# Mutating a nanobody against the protease Prp

The target was the ribosomal processing cysteine protease Prp from Levilactobacillus bambusae.

Target sequence: MNLILTLIRMNRRDTVIHVKMDRTETQARISIYGHAMQAPYGNDIVCAGISTLFTGVANYLSHATADLHPNESIVTAVDLDAGDERLLSMFRETVAEIAMAYPNNVELWTWSDGDGRQE

Starting nanobody, numbered sequentially along its chain: EVQLQASGGGLVQAGGSLRLSCAASGRTFSDSTMAWFRQAPGKEREFVTAINSNGGNTSYTDSVKGRFTISRDNAKNTVYLEMNSLKPEDTAVYYCATRVSRGPVILINPESYDYWGQGTQVTVSS

Predicted complex (target, then binder):
Amino acid sequence: MNLILTLIRMNRRDTVIHVKMDRTETQARISIYGHAMQAPYGNDIVCAGISTLFTGVANYLSHATADLHPNESIVTAVDLDAGDERLLSMFRETVAEIAMAYPNNVELWTWSDGDGRQE
Amino acid sequence: EVQLQASGGGLVQAGGSLRLSCAASGRTFSDSTMAWFRQAPGKEREFVTAINSNGGNTSYTDSVKGRFTISRDNAKNTVYLEMNSLKPEDTAVYYCATRVSRGPVILINPESYDYWGQGTQVTVSS
């Protein structure tokens, strides 16, 4: 039983949720900030959705560490296998769809050595 | 309720070795991530290493990689820290900590852990 669900309460006037995905040759990293990762649920289903996706990815990556703080949470994964790559792709693509639907509330930033492709 | 008892600390010369133990009493040890943190005088408590509930995932802070090894024995409800090639900068009180967690993720923030032992002193002389 793993209960590292992190809940984000979004104040619509104050913040955009920033999701940053980085990749090096040895690791993949997801950072979330702009809201406290420990904030309770509010009316904003976008914060709930991002929190749930982040918690699920962090929980199921094979070799991950997570540094969870109210103002920023970071998961770093190493030794990625094919399952991990599929999880990262699902997270990226789902967050991208949310960011397109709610551009005033979610910003996705993806960075890699080459050209932004993560496959 | 979980109680943790860390032991095995002491005084050792640089280059020496120690083995710490953390015995857990209570429920759910096999469902728990176990971690070691350390705190030197005047410093914040810092992550050293952790092992997930089934032993399938471990993580180490960079300064101890290759020198320290974490292991667990779920039949004895005990986690171990083998410390080799000890350096004076390893001097600290070492604390074991735990949280219910069945997955592979390793949590490195002390505030993510629910139960703490009282610590055991490790002193490495030069």

All structures and outcomes here were computed, by predicting each complex and assessing its interface, and none was measured.

## 1. L107D

Binder L107, in CDR3, only grazed target A66 and L68. There was reason to expect that L107D made binding much weaker. The model could no longer place the nanobody reliably, perhaps because a charge was unwelcome beside these nonpolar residues. The starting design remained the running best.

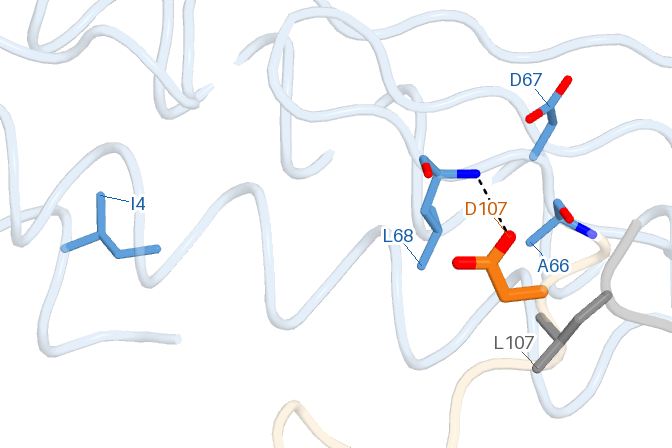
L107D near target I4, A66, D67 and L68, with the old side chain gray, the new one orange and target residues blue. Here and below, any dashes link polar atoms that lie close in one sampled model; the discussion ignores those that don't recur across predictions.

## 2. S101Y/G103L

In CDR3, binder S101 had no steady partner and G103 brushed target N59. Checked in silico, S101Y/G103L looked like a wash and was not kept. Binder Y101 grazed target N59 and L103 rested against it. Binder P104 traded target S62 for N59, and V105 reached target A66, but these contacts brought no evident benefit.

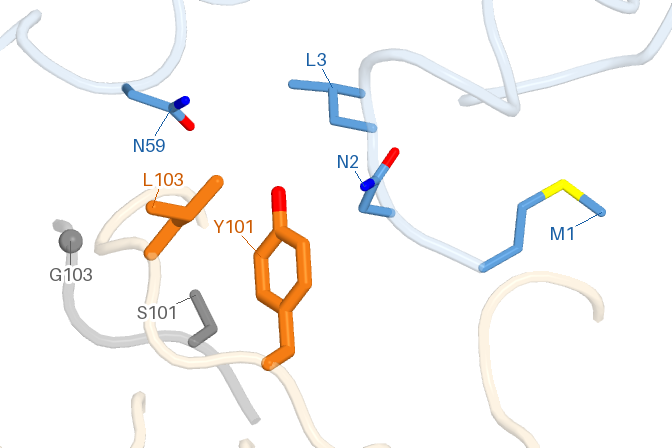
S101Y/G103L near target M1, N2, L3 and N59.

## 3. G103A/I106P

Binder G103 lay lightly against target N59, while I106 packed against target T65 and formed backbone-to-backbone hydrogen bonds with A64 and A66, in a target strand. With G103A/I106P applied, predicted binding was greatly reduced. No dependable complex emerged. Proline lacks the amide hydrogen used in strand pairing, which made I106P the likelier culprit, though neither mutation was tried alone.

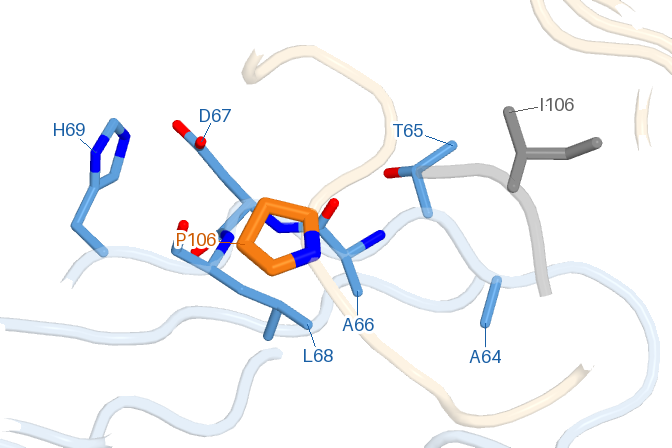
I106P laid onto the earlier design's pose, beside target A64 through H69.

## 4. I106W

This candidate changed only binder I106, the backbone partner of target A64 and A66. With I106W, the complex was expected to form far less readily. Its arrangement became uncertain. Tryptophan can make the same backbone bonds, so its bulk or shape was probably the difficulty.

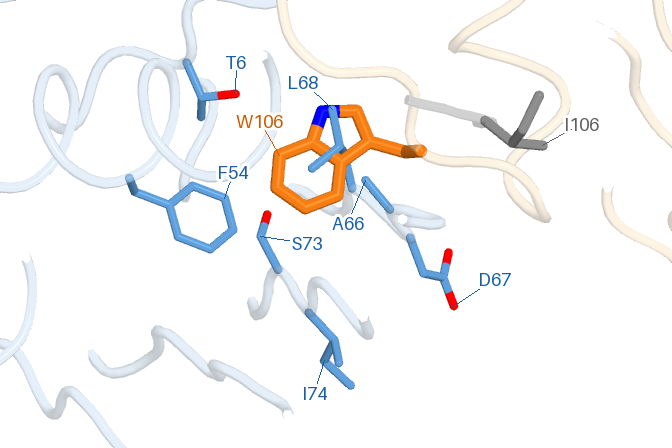
I106W laid onto the earlier design's pose, with target residues including F54, A66, L68 and I74.

## 5. S53W/I108V

Binder S53, in CDR2, made no lasting contact, whereas I108 paired its backbone with target A66 and leaned on D67. There was reason to expect much weaker binding from S53W/I108V. The nanobody found no convincing position. Valine may have offered too little packing, or tryptophan may have crowded CDR2, and the pair could not distinguish these explanations.

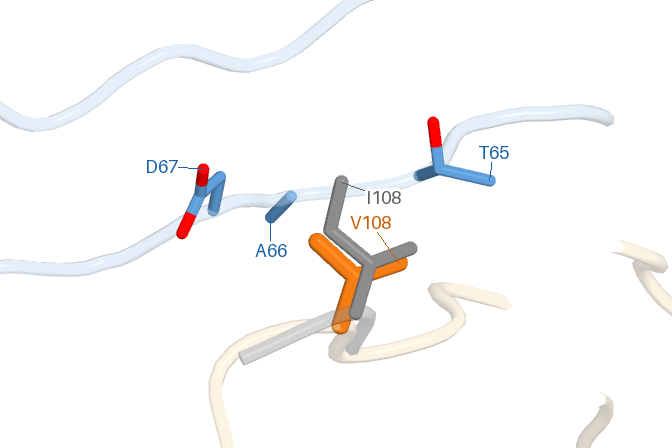
I108V beside target T65, A66 and D67.

## 6. G103M/I106R

Binder G103 skimmed target N59, and I106 ran along target A64 to A66. In silico, G103M/I106R looked like a major downgrade. No trustworthy contacts could be read. A long, charged arginine plausibly suited the strand pairing poorly, although methionine may have contributed.

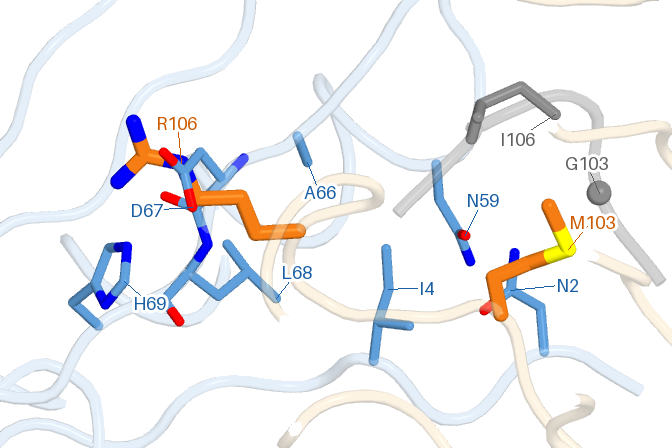
G103M/I106R laid onto the earlier design's pose, near target N59 and A66 through H69.

## 7. G103N

Here binder G103, in faint contact with N59 of a target helix, changed alone. With G103N applied, predicted binding was enhanced, and this candidate became the running best.

Binder N103 packed against target N59. Hydrogen bonds also appeared in CDR2, from binder N57 to the backbone of target A64 and from binder S59 to target T65. Replacing a flexible glycine may have steadied CDR3 and helped CDR2 settle onto the target, spreading the benefit beyond the mutated site.

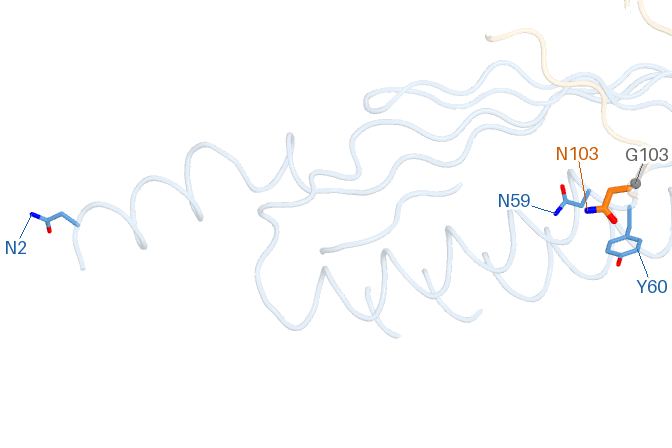
G103N near target N2, N59 and Y60.

## 8. I106L/N109I

In the new running best, binder I106 still paired with target A64 and A66. Binder N109 lay against target D67 and L68, hydrogen bonding to D67 and to the L68 backbone. After I106L/N109I, the complex was predicted to form much less readily. The model settled on no clear placement. Isoleucine has no side-chain amide for hydrogen bonding, a possible cost that was entangled with the change at 106.

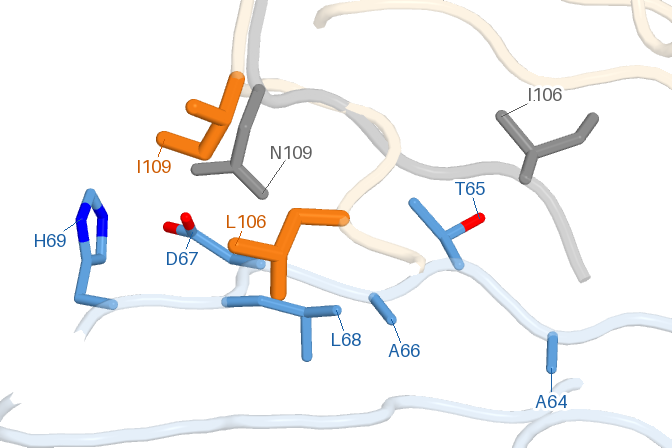
I106L/N109I laid onto the earlier design's pose, along target A64 through H69.

## 9. I106T/N109G

The same binder residues changed again: I106, paired with target A64 and A66, and N109, bonded to target D67 and L68. There was reason to expect that I106T/N109G weakened binding greatly. The docking was again unreliable. Threonine kept isoleucine's branching but added polarity, while glycine removed a side chain and added flexibility, and either could have loosened the loop.

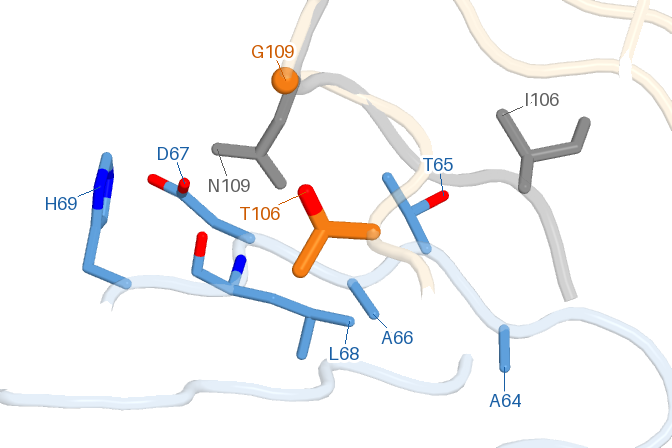
I106T/N109G laid onto the earlier design's pose, along target A64 through H69.

## 10. I106L

This candidate isolated leucine in place of binder I106, which bonded to the backbone of target A64 and A66. Checked computationally, I106L looked like a severe downgrade. No credible pose remained, so candidate 8's loss did not require N109I. Leucine matches isoleucine in size but branches farther from the backbone, suggesting that isoleucine's beta branching helped hold an extended shape.

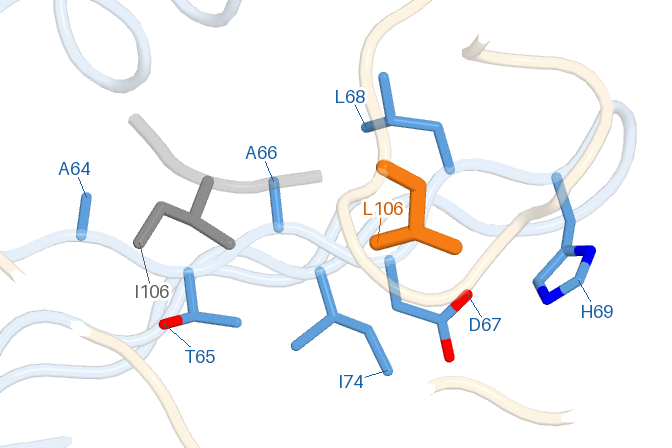
I106L laid onto the earlier design's pose, near target A64 through H69 and I74.

## 11. T58I/L107I

Binder T58, in CDR2, had no steady contact, while L107 now rested on target A66 and L68. With T58I/L107I applied, modelled binding was enhanced, and both mutations joined G103N in the running best.

Binder I58 still lacked a partner, and I107 packed only against target L68, so the contacts did not explain the gain. Isoleucine's preference for strands might have helped at 107, but neither mutation could be credited separately.

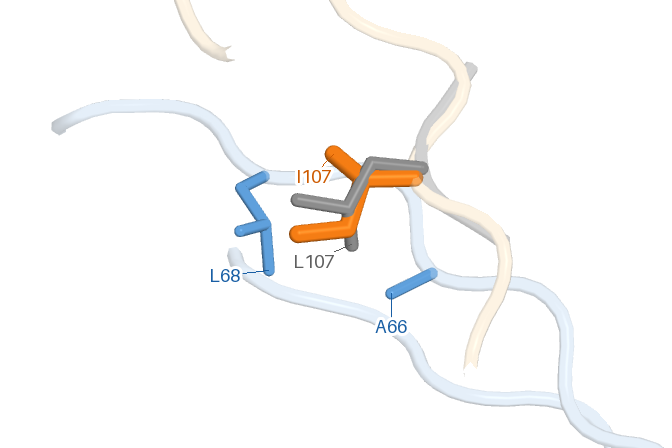
L107I beside target A66 and L68.

## 12. G56Y/I107V

Binder G56, in CDR2, hydrogen bonded through its backbone to target H63, and I107 touched target L68. With G56Y/I107V, the complex was expected to form far less readily.

The nanobody shifted, with Y56 against target Y60 and V107 against target A66 and L68. Binder F47 met target T65, and binder N52 and N57 bonded to the backbones of target N59 and A58, respectively. However, binder N57, S59 and N103 lost their respective contacts with target H63, T65 and N59. Tyrosine may have been too large for the glycine's place, though valine's share was unknown.

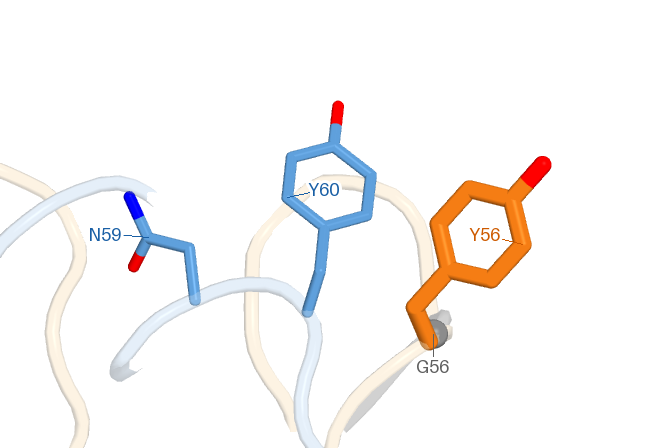
G56Y near target N59 and Y60, with the old binder laid onto the new pose.

## 13. N57T/V105P

Binder N57 leaned on target H63 and bonded to the A64 backbone, while binder V105 nestled against target A58, N59 and A64. There was reason to expect far weaker binding with N57T/V105P.

Binder T57 still touched target H63 but bonded to the S62 backbone instead. Binder P105 kept valine's partners and added target A66, I106 regained target T65, and P104 lost target S62. The redirected hydrogen bond or proline's constrained backbone could have outweighed the added packing.

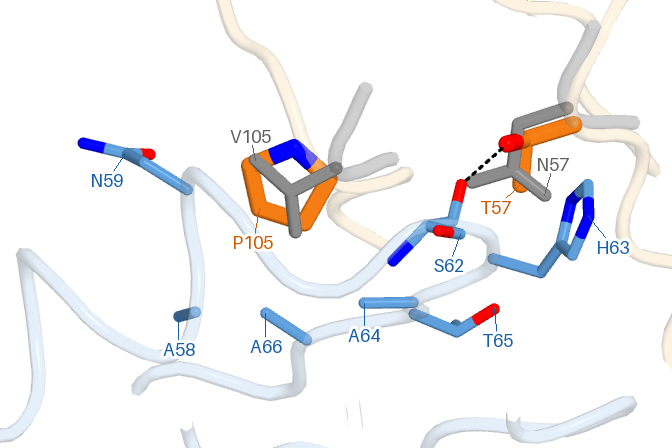
N57T/V105P near target A58, N59 and S62 through A66.

## 14. N103S

Binder N103 sat against target N59. In silico, N103S looked like an even trade, and the running best kept asparagine. Serine preserved that packing and hydrogen bonded to target N59, including its backbone, while binder P104 moved from target S62 to Y60. Either small polar residue seemed adequate, perhaps because the new bonds merely replaced bonds to water.

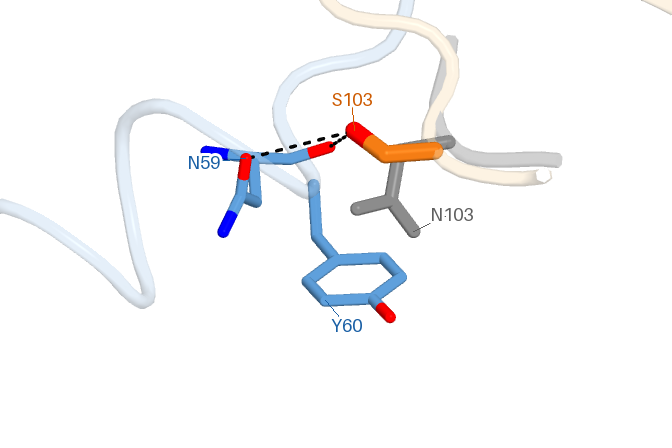
N103S beside target N59 and Y60.

## 15. N57L

Binder N57, which touched target H63 and bonded to the A64 backbone, now changed alone. With N57L applied, computed binding was sharply reduced. The nanobody could not be placed with confidence. Leucine is similar in size but its side chain cannot hydrogen bond, pointing to a need for asparagine's amide.

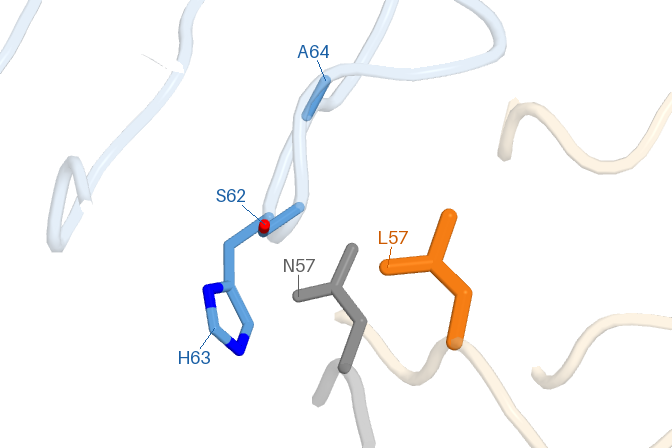
N57L near target S62, H63 and A64.

## 16. I106L

Binder I106, still paired with target A64 and A66, became leucine again, this time alongside T58I/L107I. After I106L, the complex was predicted to form less readily, and the mutation was dropped. The backbone bonds survived and the loss was milder than in candidate 10, possibly because the newer design was more tolerant. The contacts did not explain the remaining penalty.

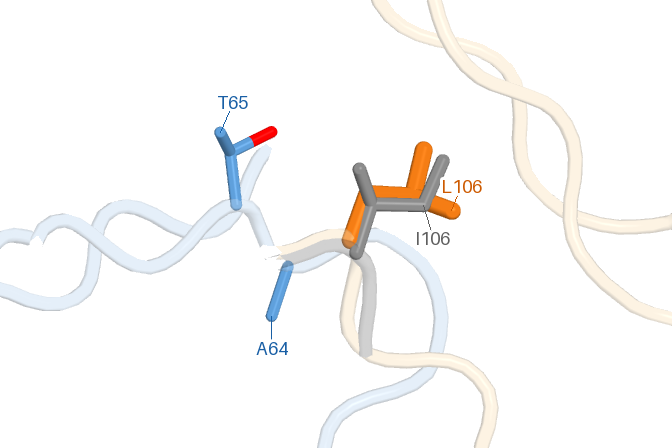
I106L beside target A64 and T65.

## 17. N57S

This candidate shortened binder N57, the partner of target H63 and the A64 backbone. There was reason to expect that N57S made binding much weaker.

Serine only brushed target S62. Binder G56 and S59 lost their hydrogen bonds to target H63 and T65. In CDR3, N103 gained a bond to target N59, P104 moved from target S62 to N59, and V105 reached target T65, apparently without compensating. Together with the threonine and leucine candidates, this suggested that position 57 needed both asparagine's reach and its polarity.

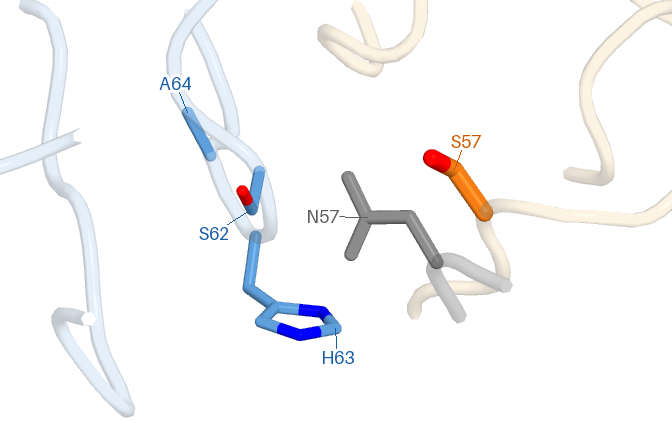
N57S near target S62, H63 and A64.

## The final design and what the target favored

The overall best was candidate 11, carrying T58I/G103N/L107I. It had a confidently modelled interface and was predicted to bind far better than the start.

Final sequence: EVQLQASGGGLVQAGGSLRLSCAASGRTFSDSTMAWFRQAPGKEREFVTAINSNGGNISYTDSVKGRFTISRDNAKNTVYLEMNSLKPEDTAVYYCATRVSRNPVIIINPESYDYWGQGTQVTVSS

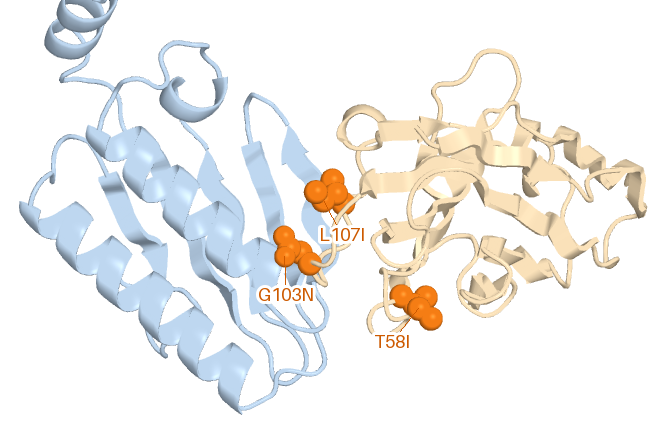
The final complex, with the target pale blue, the binder pale orange and side chains that differ from the start as orange spheres.

The predictions favored a CDR3 that paired with the target strand, using the backbones of binder I106 and I108 at target A64 and A66. Isoleucine was preferred at 106 over every alternative tried, and 107 suited a nonpolar side chain against target L68. Binder V105, I108 and the hydrogen-bonding N109 also seemed worth keeping, though they were only changed alongside other mutations.

Beside that pairing, the predictions favored a small polar residue, asparagine or serine, at binder 103 against target N59. In CDR2 they favored N57 reaching the target A64 backbone, with G56 and S59 bonding to target H63 and T65. They argued against aspartate at binder 107, replacing I106 or N57, and, less certainly, bulk at 56. Added contacts alone were a poor guide to predicted binding, especially when they displaced these interactions.